# How does a nanobody grip the strands and loop of a YwbE family protein?

How do you bind a surface where leucines lie among charged and hydroxyl-bearing side chains, on strands next to a short loop? Its polar groups are already well served by water, so a binder must replace the hydrogen bonds it displaces while covering the nonpolar patches. That is the problem this site on a YwbE family protein poses for a 124-residue nanobody.

The target sequence, possibly one domain of the protein: MTITERREVRYGALVSVVTKADQGTGSLTEGIVQDILTRSYSHPRGIKVRLRDGRVGRVEKILNQNHYT

The starting nanobody: QVQLVESGGGLVQAGGSLRLSCAASGFTVSDYSVAWFRRAPGKEREFVAAIGGPGGYPYYTDSVKGRFTISRDHAKNTVSLQMNSLRPEDTAVYYCARGKRTTVSYLSGRYPYWGQGTRVTVSA

The predicted pose of the binder on its target:
């Protein structure tokens, strides 16, 4: 259930992402959104983010929109 | 030094319940993904459930959804697997594993740290 609309993703949200290295493996990486890299309002492959620990991936799930508020 | 110690296995009749515990030392359970795998005799380890990093989001294989619940206890630094409505096909050695970071994977090769296992036998 990929998140395809930018407005669904907030800075500081806890998310799970699929990184490029883990595409097709079923692996998900959890982290806190630092940057939203997708500039468009939507993207068919999912909204690309950078996590606070530097990892980059496309958002699969939003786990908590207010984790760091 | 990372250590994982499973407990709570045993013999139970079909339809019964068991609670497995994974006691962690050398790391805080909320900082890493922790997963349960199981190995039936003559089979490869298969993914059962995982709890992901900071949010504690649970993941389950389809055959255990609705019957098993993974949780963690920060005070005891443990991860638990509550197993309800047990079936004979749940018979296996259950292993606790820790990921490198917050990555949850169904693939056992993605986990660098493993416990010794706890045996679960479900009789008809």

The structures, and whether each change helps or harms binding, come from computation and have not been checked by experiment. Numbering runs sequentially along each chain and follows no antibody scheme.

At the start, the binder's CDR2 loop sets tyrosines against the target's strands, while its CDR3 loop pairs backbone to backbone with target Leu28 and Glu30. Each trial makes substitutions in the running best nanobody and is compared with it.

## CDR2 and the first half of CDR3

What does a single added methyl group, p.Gly53Ala, do to CDR2? Predicted binding stays about the same. The glycine only grazes target Glu30, whereas the alanine hydrogen-bonds to it through its backbone. A new hydrogen bond need not be a net gain, since it often replaces one made with water.

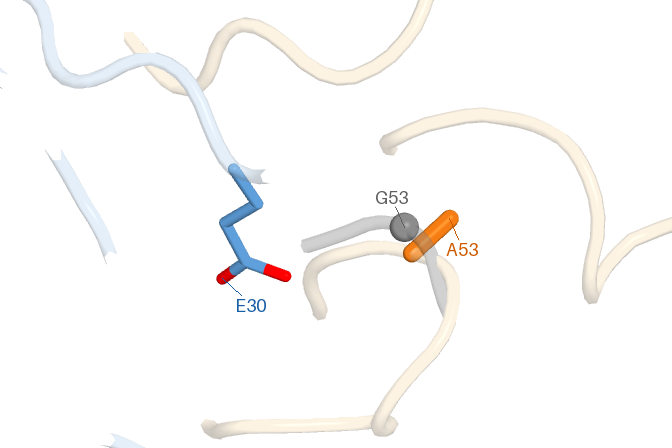
The p.Gly53Ala substitution beside target Glu30, with the old residue in gray, the new in orange and the target in blue. Throughout, dashed lines are the polar contacts of just the one model drawn; the text goes by what most predictions agree on, which may be fewer bonds.

Suppose we make both loops more hydrophobic, with p.Tyr57Ile + p.Thr103Phe? The pair is predicted to weaken binding greatly. Binder Tyr57 rests against target Lys61 and Leu63, and binder Thr103 hydrogen-bonds to target Thr29. With both replaced, the nanobody has no reliable placement. Losing either the ring or the hydroxyl could matter, and this trial cannot separate them.

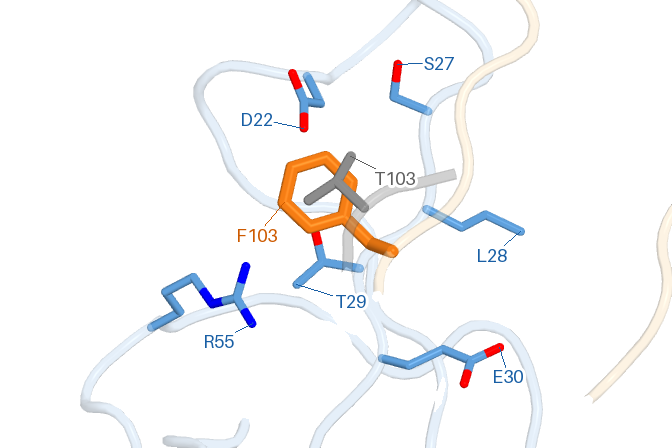
The p.Thr103Phe substitution, laid onto the earlier design's pose, near target Asp22, Ser27, Thr29 and Arg55.

Next, what comes of restricting the CDR3 backbone with p.Lys100Pro? The modelled interface is about as good as before. Neither residue keeps a steady hold on the target, but the surroundings shift. Binder Pro54 settles against target Glu30, binder Tyr106 pairs its backbone with target Gly26, and binder Arg101 no longer holds its charge near target Arg55. Meanwhile, binder Thr102 loses some contact with Glu30, so the gains and losses may cancel.

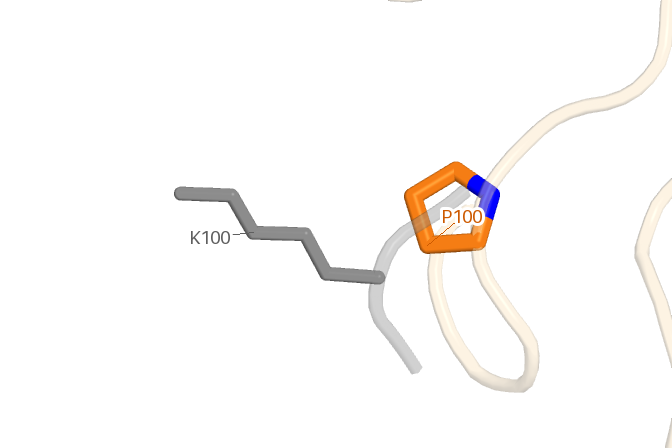
The p.Lys100Pro substitution, with no target residue near enough to draw.

How does the site respond to larger side chains, as in p.Gly55Met + p.Val104Tyr? The modelled interface deteriorates. Binder Gly55 lightly touches target Leu14 and Glu30, while binder Val104 pairs with the backbone of target Leu28. The variant's position is uncertain, so we cannot read new contacts. Crowding at either place is a plausible cause.

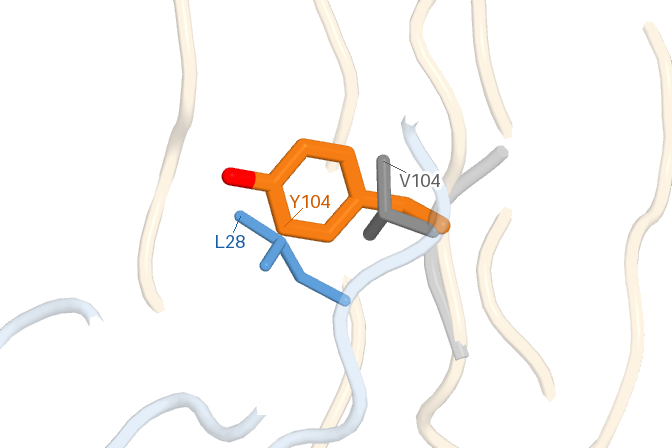
The p.Val104Tyr substitution next to target Leu28.

What if we remove a charge and add a ring, with p.Arg101Gln + p.Thr103Tyr? Binding is predicted to weaken sharply. Binder Arg101 lies against target Arg55 despite their like charges, as flat guanidinium groups sometimes do, and binder Thr103 bonds to target Thr29. No dependable complex emerges for the variant, and this pair alone cannot tell us which substitution is responsible.

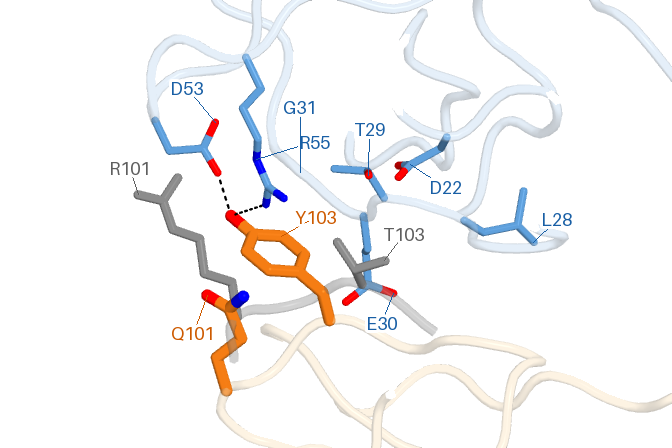
The p.Arg101Gln + p.Thr103Tyr pair among target residues including Thr29, Glu30, Asp53 and Arg55.

And a branched hydrocarbon together with an acid, p.Gly55Ile + p.Thr103Asp? Here the modelled interface deteriorates severely, leaving no trustworthy arrangement to inspect. Isoleucine might not fit where glycine skims target Leu14 and Glu30. Aspartate would replace the hydroxyl that bonds to target Thr29 with a charge near both target Asp22 and Arg55. Either substitution could contribute.

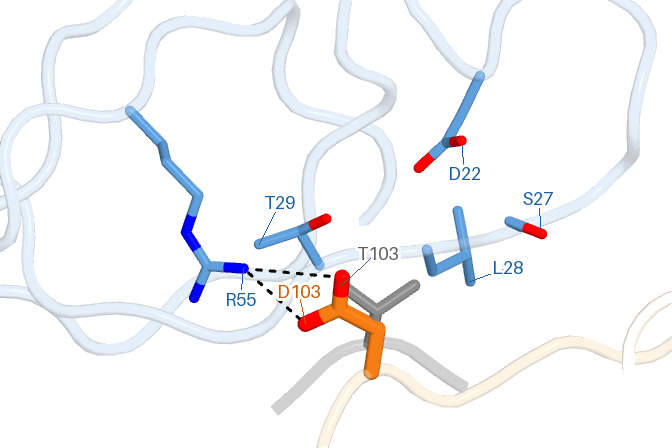
The p.Thr103Asp substitution with target Asp22, Ser27, Leu28, Thr29 and Arg55.

What, then, does p.Thr103Tyr do by itself? It leaves predicted binding essentially unchanged. The hydrogen bond to target Thr29 goes, but the tyrosine leans on target Asp22 and Ser27 and hydrogen-bonds to them, apparently a fair exchange. Position 103 can therefore hold a ring, which suggests that the earlier loss comes from p.Arg101Gln or from combining the two.

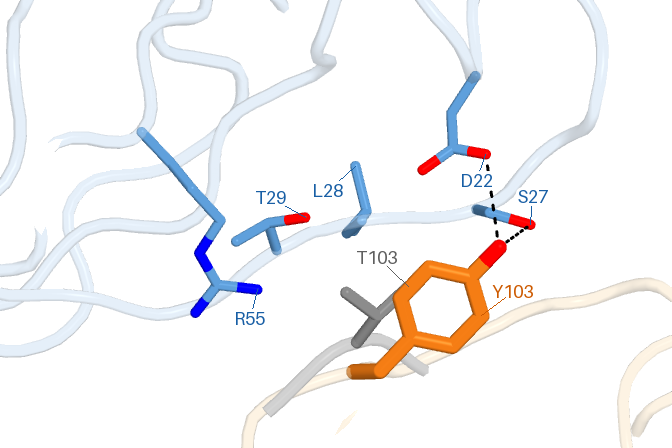
The p.Thr103Tyr substitution with target Asp22, Ser27, Leu28, Thr29 and Arg55.

What happens when p.Gly53Arg brings a positive charge toward the target's glutamate? It is predicted to weaken binding by a wide margin. Glycine just reaches target Glu30, and the arginine variant cannot be placed with confidence. Since alanine is tolerated here, a likely reading is that arginine needs more room than the site offers, whatever the attraction between the charges.

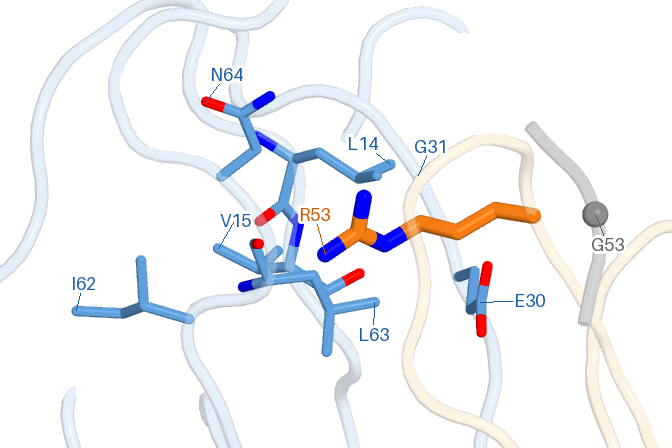
The p.Gly53Arg substitution, laid onto the earlier design's pose, near target Leu14, Glu30, Ile62 and Leu63.

## The second half of CDR3 and the target's loop

How do the polar replacements p.Tyr106Gln + p.Arg110His fare? The modelled interface holds level. Glutamine gives up the tyrosine's packing against target Gly26 and finds no stable partner. Histidine gives up the arginine's salt bridge to target Asp22, but sits against target Thr25 and hydrogen-bonds to target Ser27, which may compensate.

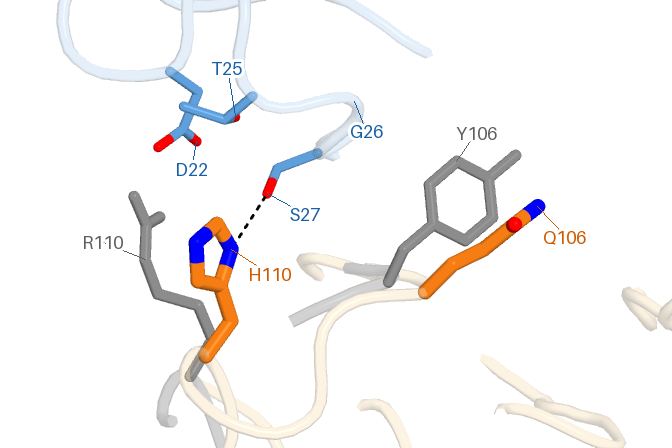
The p.Tyr106Gln + p.Arg110His pair with target Asp22, Thr25, Gly26 and Ser27.

What if that arginine becomes nonpolar instead, through p.Arg110Leu? Predicted binding hardly moves. The salt bridge to target Asp22 disappears, and leucine merely brushes target Ser27. With so little offered in return, we can infer that the bridge contributes little, as is common for ion pairs exposed to water.

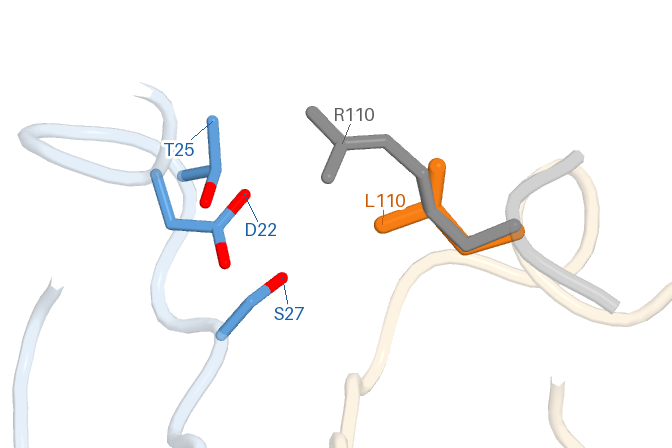
The p.Arg110Leu substitution with target Asp22, Thr25 and Ser27.

And an amide in place of a similarly sized hydrocarbon, p.Leu107Asn? This is predicted to strengthen binding, and the variant replaces the starting design as the running best. Leucine scarcely meets target Thr25, whereas asparagine hydrogen-bonds to its backbone. Binder Ser105 and Tyr106 also gain hydrogen bonds to the backbone of target Gly26, so the amide seems to help seat CDR3 against the loop.

Farther away, binder Pro54 gains packing on target Glu30, binder Thr102 loses some contact with it, and the charges of binder Arg101 and target Arg55 separate. Those shifts and the Tyr106 bond also accompany the neutral p.Lys100Pro, which points to the Asn107 and Ser105 bonds as the likelier source of the gain.

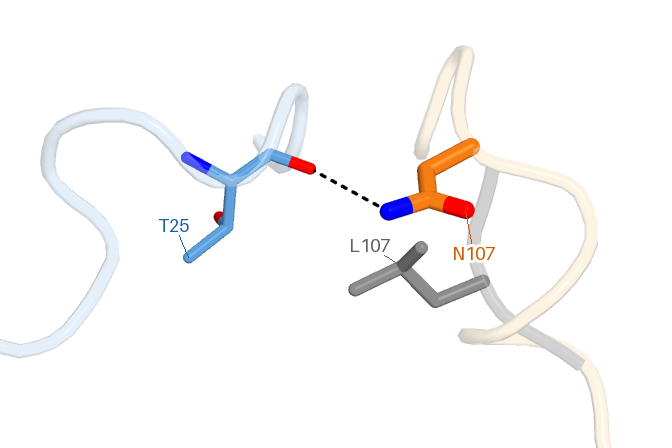
The p.Leu107Asn substitution beside target Thr25.

## Both binder loops along the target's strands

With Asn107 carried forward, what does trading a ring for an acid, p.Tyr57Glu, do? The modelled interface deteriorates greatly. Tyrosine covers target Lys61 and Leu63, and the glutamate variant has no well-defined bound position. In this design the ring's packing appears to matter, and a nearby lysine is not enough to make an acid a good replacement.

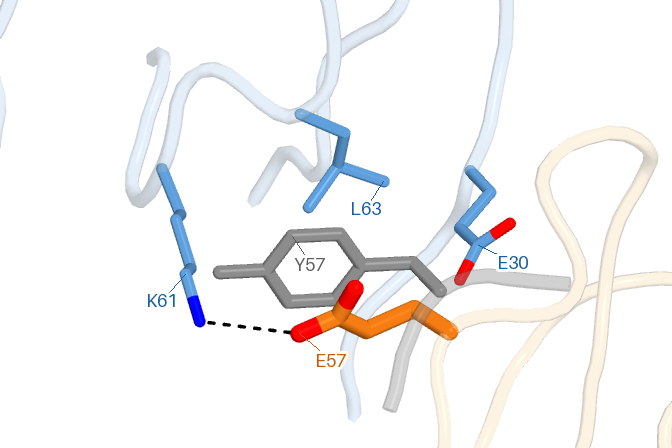
The p.Tyr57Glu substitution with target Glu30, Lys61 and Leu63.

What about the uncharged pair p.Tyr57Asn + p.Thr103Ile? It is predicted to weaken binding. Asparagine still meets target Leu63 but loses target Lys61. In the running best, binder Thr103 only skims target Ser27 and Leu28, and isoleucine spreads similarly faint contact to target Asp22, Thr29 and Arg55. Reduced packing at position 57 is a reasonable suspect, though neither substitution is isolated.

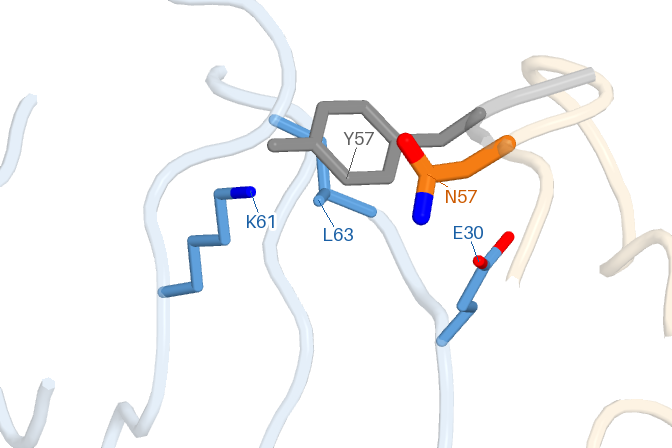
The p.Tyr57Asn substitution with target Glu30, Lys61 and Leu63.

Suppose the middle of CDR3 becomes more polar, with p.Val104Thr + p.Ser105Asp? The modelled interface deteriorates. Threonine keeps the backbone pairing with target Leu28 but loses valine's packing against target Glu30. Aspartate keeps a hydrogen bond to target Ser27, yet loses serine's packing there and its bond to the backbone of target Gly26.

The disturbance spreads. Binder Tyr106 loses its pairing with Gly26, and binder Gly53 and Pro54 lose their holds on Glu30. Binder Thr102 regains contact with Glu30, while binder Arg101 again nears target Arg55. Much of the arrangement that comes with Asn107 thus appears undone.

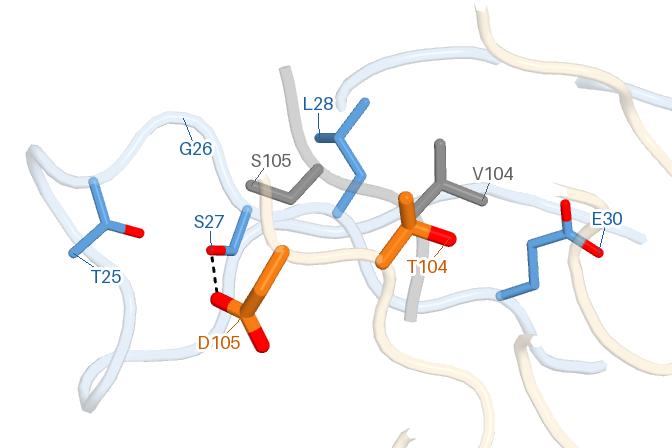
The p.Val104Thr + p.Ser105Asp pair with target Thr25, Gly26, Ser27, Leu28 and Glu30.

What does an asparagine in each loop, p.Pro54Asn + p.Thr102Asn, bring? The modelled interface improves, and this becomes the running best. Where proline simply rests on target Glu30, binder Asn54 hydrogen-bonds to it through side chain and backbone, and also lies against target Leu14. Binder Asn102 retains the backbone pairing with Glu30 but drops threonine's bond to target Arg55.

Nearby, binder Tyr59 gains packing against target Leu28, and binder Gly53 loses its bond to Glu30. An amide donor suits a carboxylate, making Asn54 an attractive explanation, but the result belongs to the pair.

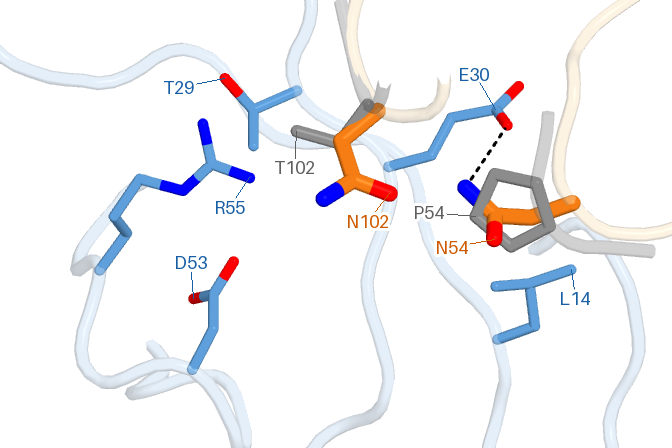
The p.Pro54Asn + p.Thr102Asn pair with target Leu14, Thr29, Glu30, Asp53 and Arg55.

On this running best, how does p.Tyr57Glu fare? Now it is predicted to strengthen binding, and it is carried forward. Glutamate gives up the ring's contact with target Lys61, stays against target Leu63 and pairs with the Leu63 backbone. Binder Tyr59 gains packing against target Ser16 and Leu63, binder Tyr106 shifts its packing from target Gly26 to Leu28, and binder Asn54 loses its backbone bond to target Glu30.

No salt bridge appears, so the benefit probably comes from backbone pairing and repacking. Only the asparagines at 54 and 102 distinguish this trial from the earlier one with the same substitution, and one or both may let CDR2 settle differently.

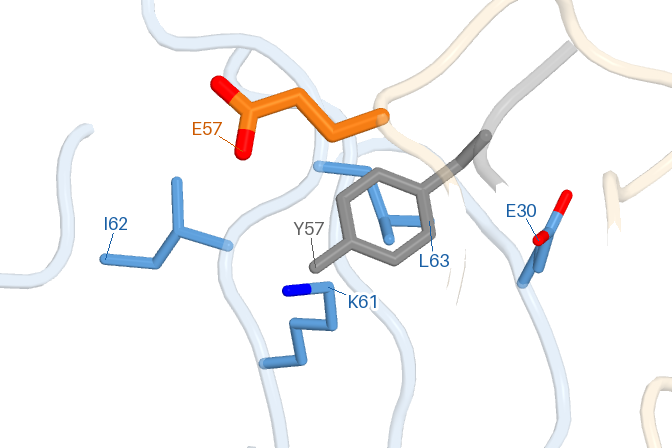
The p.Tyr57Glu substitution with target Glu30, Lys61, Ile62 and Leu63.

What if we restore the threonine in CDR3, with p.Asn102Thr? Binding is predicted to weaken drastically, and the variant cannot be positioned reliably. Binder Asn102 pairs with target Glu30 through its backbone, just as threonine does in earlier designs, so the contacts do not explain the loss. Perhaps the present arrangement needs a backbone shape that asparagine adopts more readily.

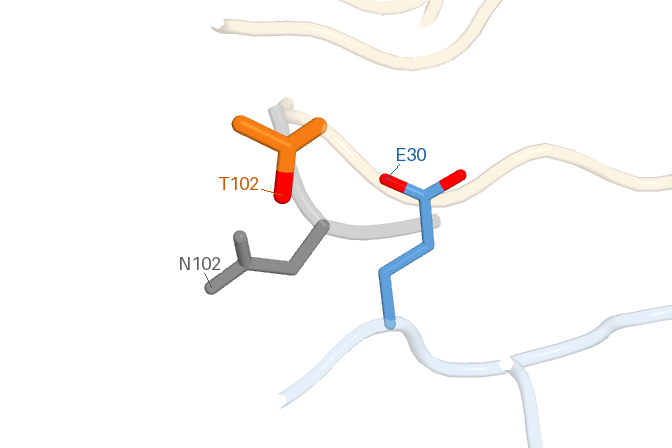
The p.Asn102Thr substitution, laid onto the earlier design's pose, beside target Glu30.

How does CDR2 respond to the stiffening substitution p.Gly55Pro? The modelled interface deteriorates steeply. Glycine has only glancing contact with target Leu14, yet proline leaves no convincing complex. Every variant that replaces this glycine fares worse, though only this one isolates the position. The loop may need glycine's small size or its backbone freedom.

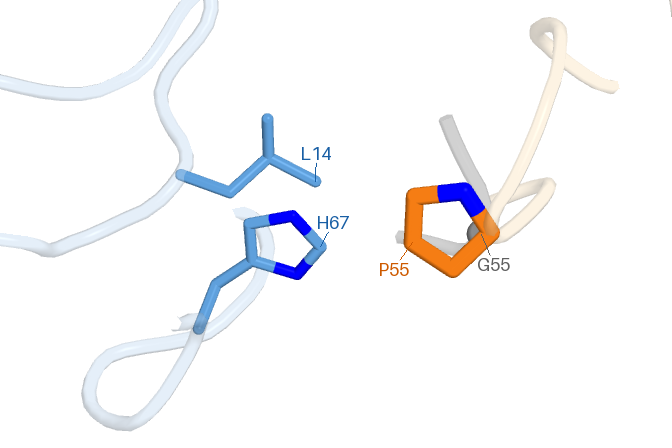
The p.Gly55Pro substitution with target Leu14 and His67.

## The whole interface

The best design overall carries p.Pro54Asn + p.Tyr57Glu + p.Thr102Asn + p.Leu107Asn. Its interface is modelled with confidence, and it is predicted to bind far more strongly than the starting nanobody.

Its sequence: QVQLVESGGGLVQAGGSLRLSCAASGFTVSDYSVAWFRRAPGKEREFVAAIGGNGGEPYYTDSVKGRFTISRDHAKNTVSLQMNSLRPEDTAVYYCARGKRNTVSYNSGRYPYWGQGTRVTVSA

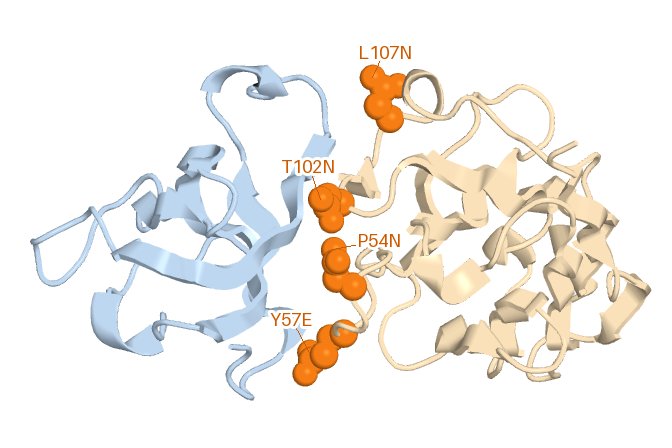
The final complex, with the target in pale blue, the binder in pale orange and the side chains that differ from the start as orange spheres.

So what does this target want from a binder? The predictions favor backbone pairing, which joins binder Glu57 to target Leu63, binder Asn102 to target Glu30, binder Val104 to target Leu28 and binder Tyr106 to target Gly26.

Around that framework they favor small, neutral hydrogen-bonding side chains: binder Asn54 for target Glu30, and binder Ser105 and Asn107 for the target's stretch from Thr25 to Ser27. Binder Tyr59, never varied here, supplies a ring across target Ser16, Leu28, Lys61 and Leu63, along with a hydrogen bond to Glu30. At binder position 57, glutamate is favored when Asn54 and Asn102 are present, and tyrosine when they are absent. Binder positions 100 and 110 look permissive, as does the side chain at 106, at least in the starting design.

The predictions argue against arginine at binder position 53, replacing Gly55, and restoring Thr102 in the final design. Less certainly, since the evidence comes from paired substitutions, they favor keeping binder Arg101, Val104 and Ser105. Throughout, they reward judging a side chain together with the loops that carry it.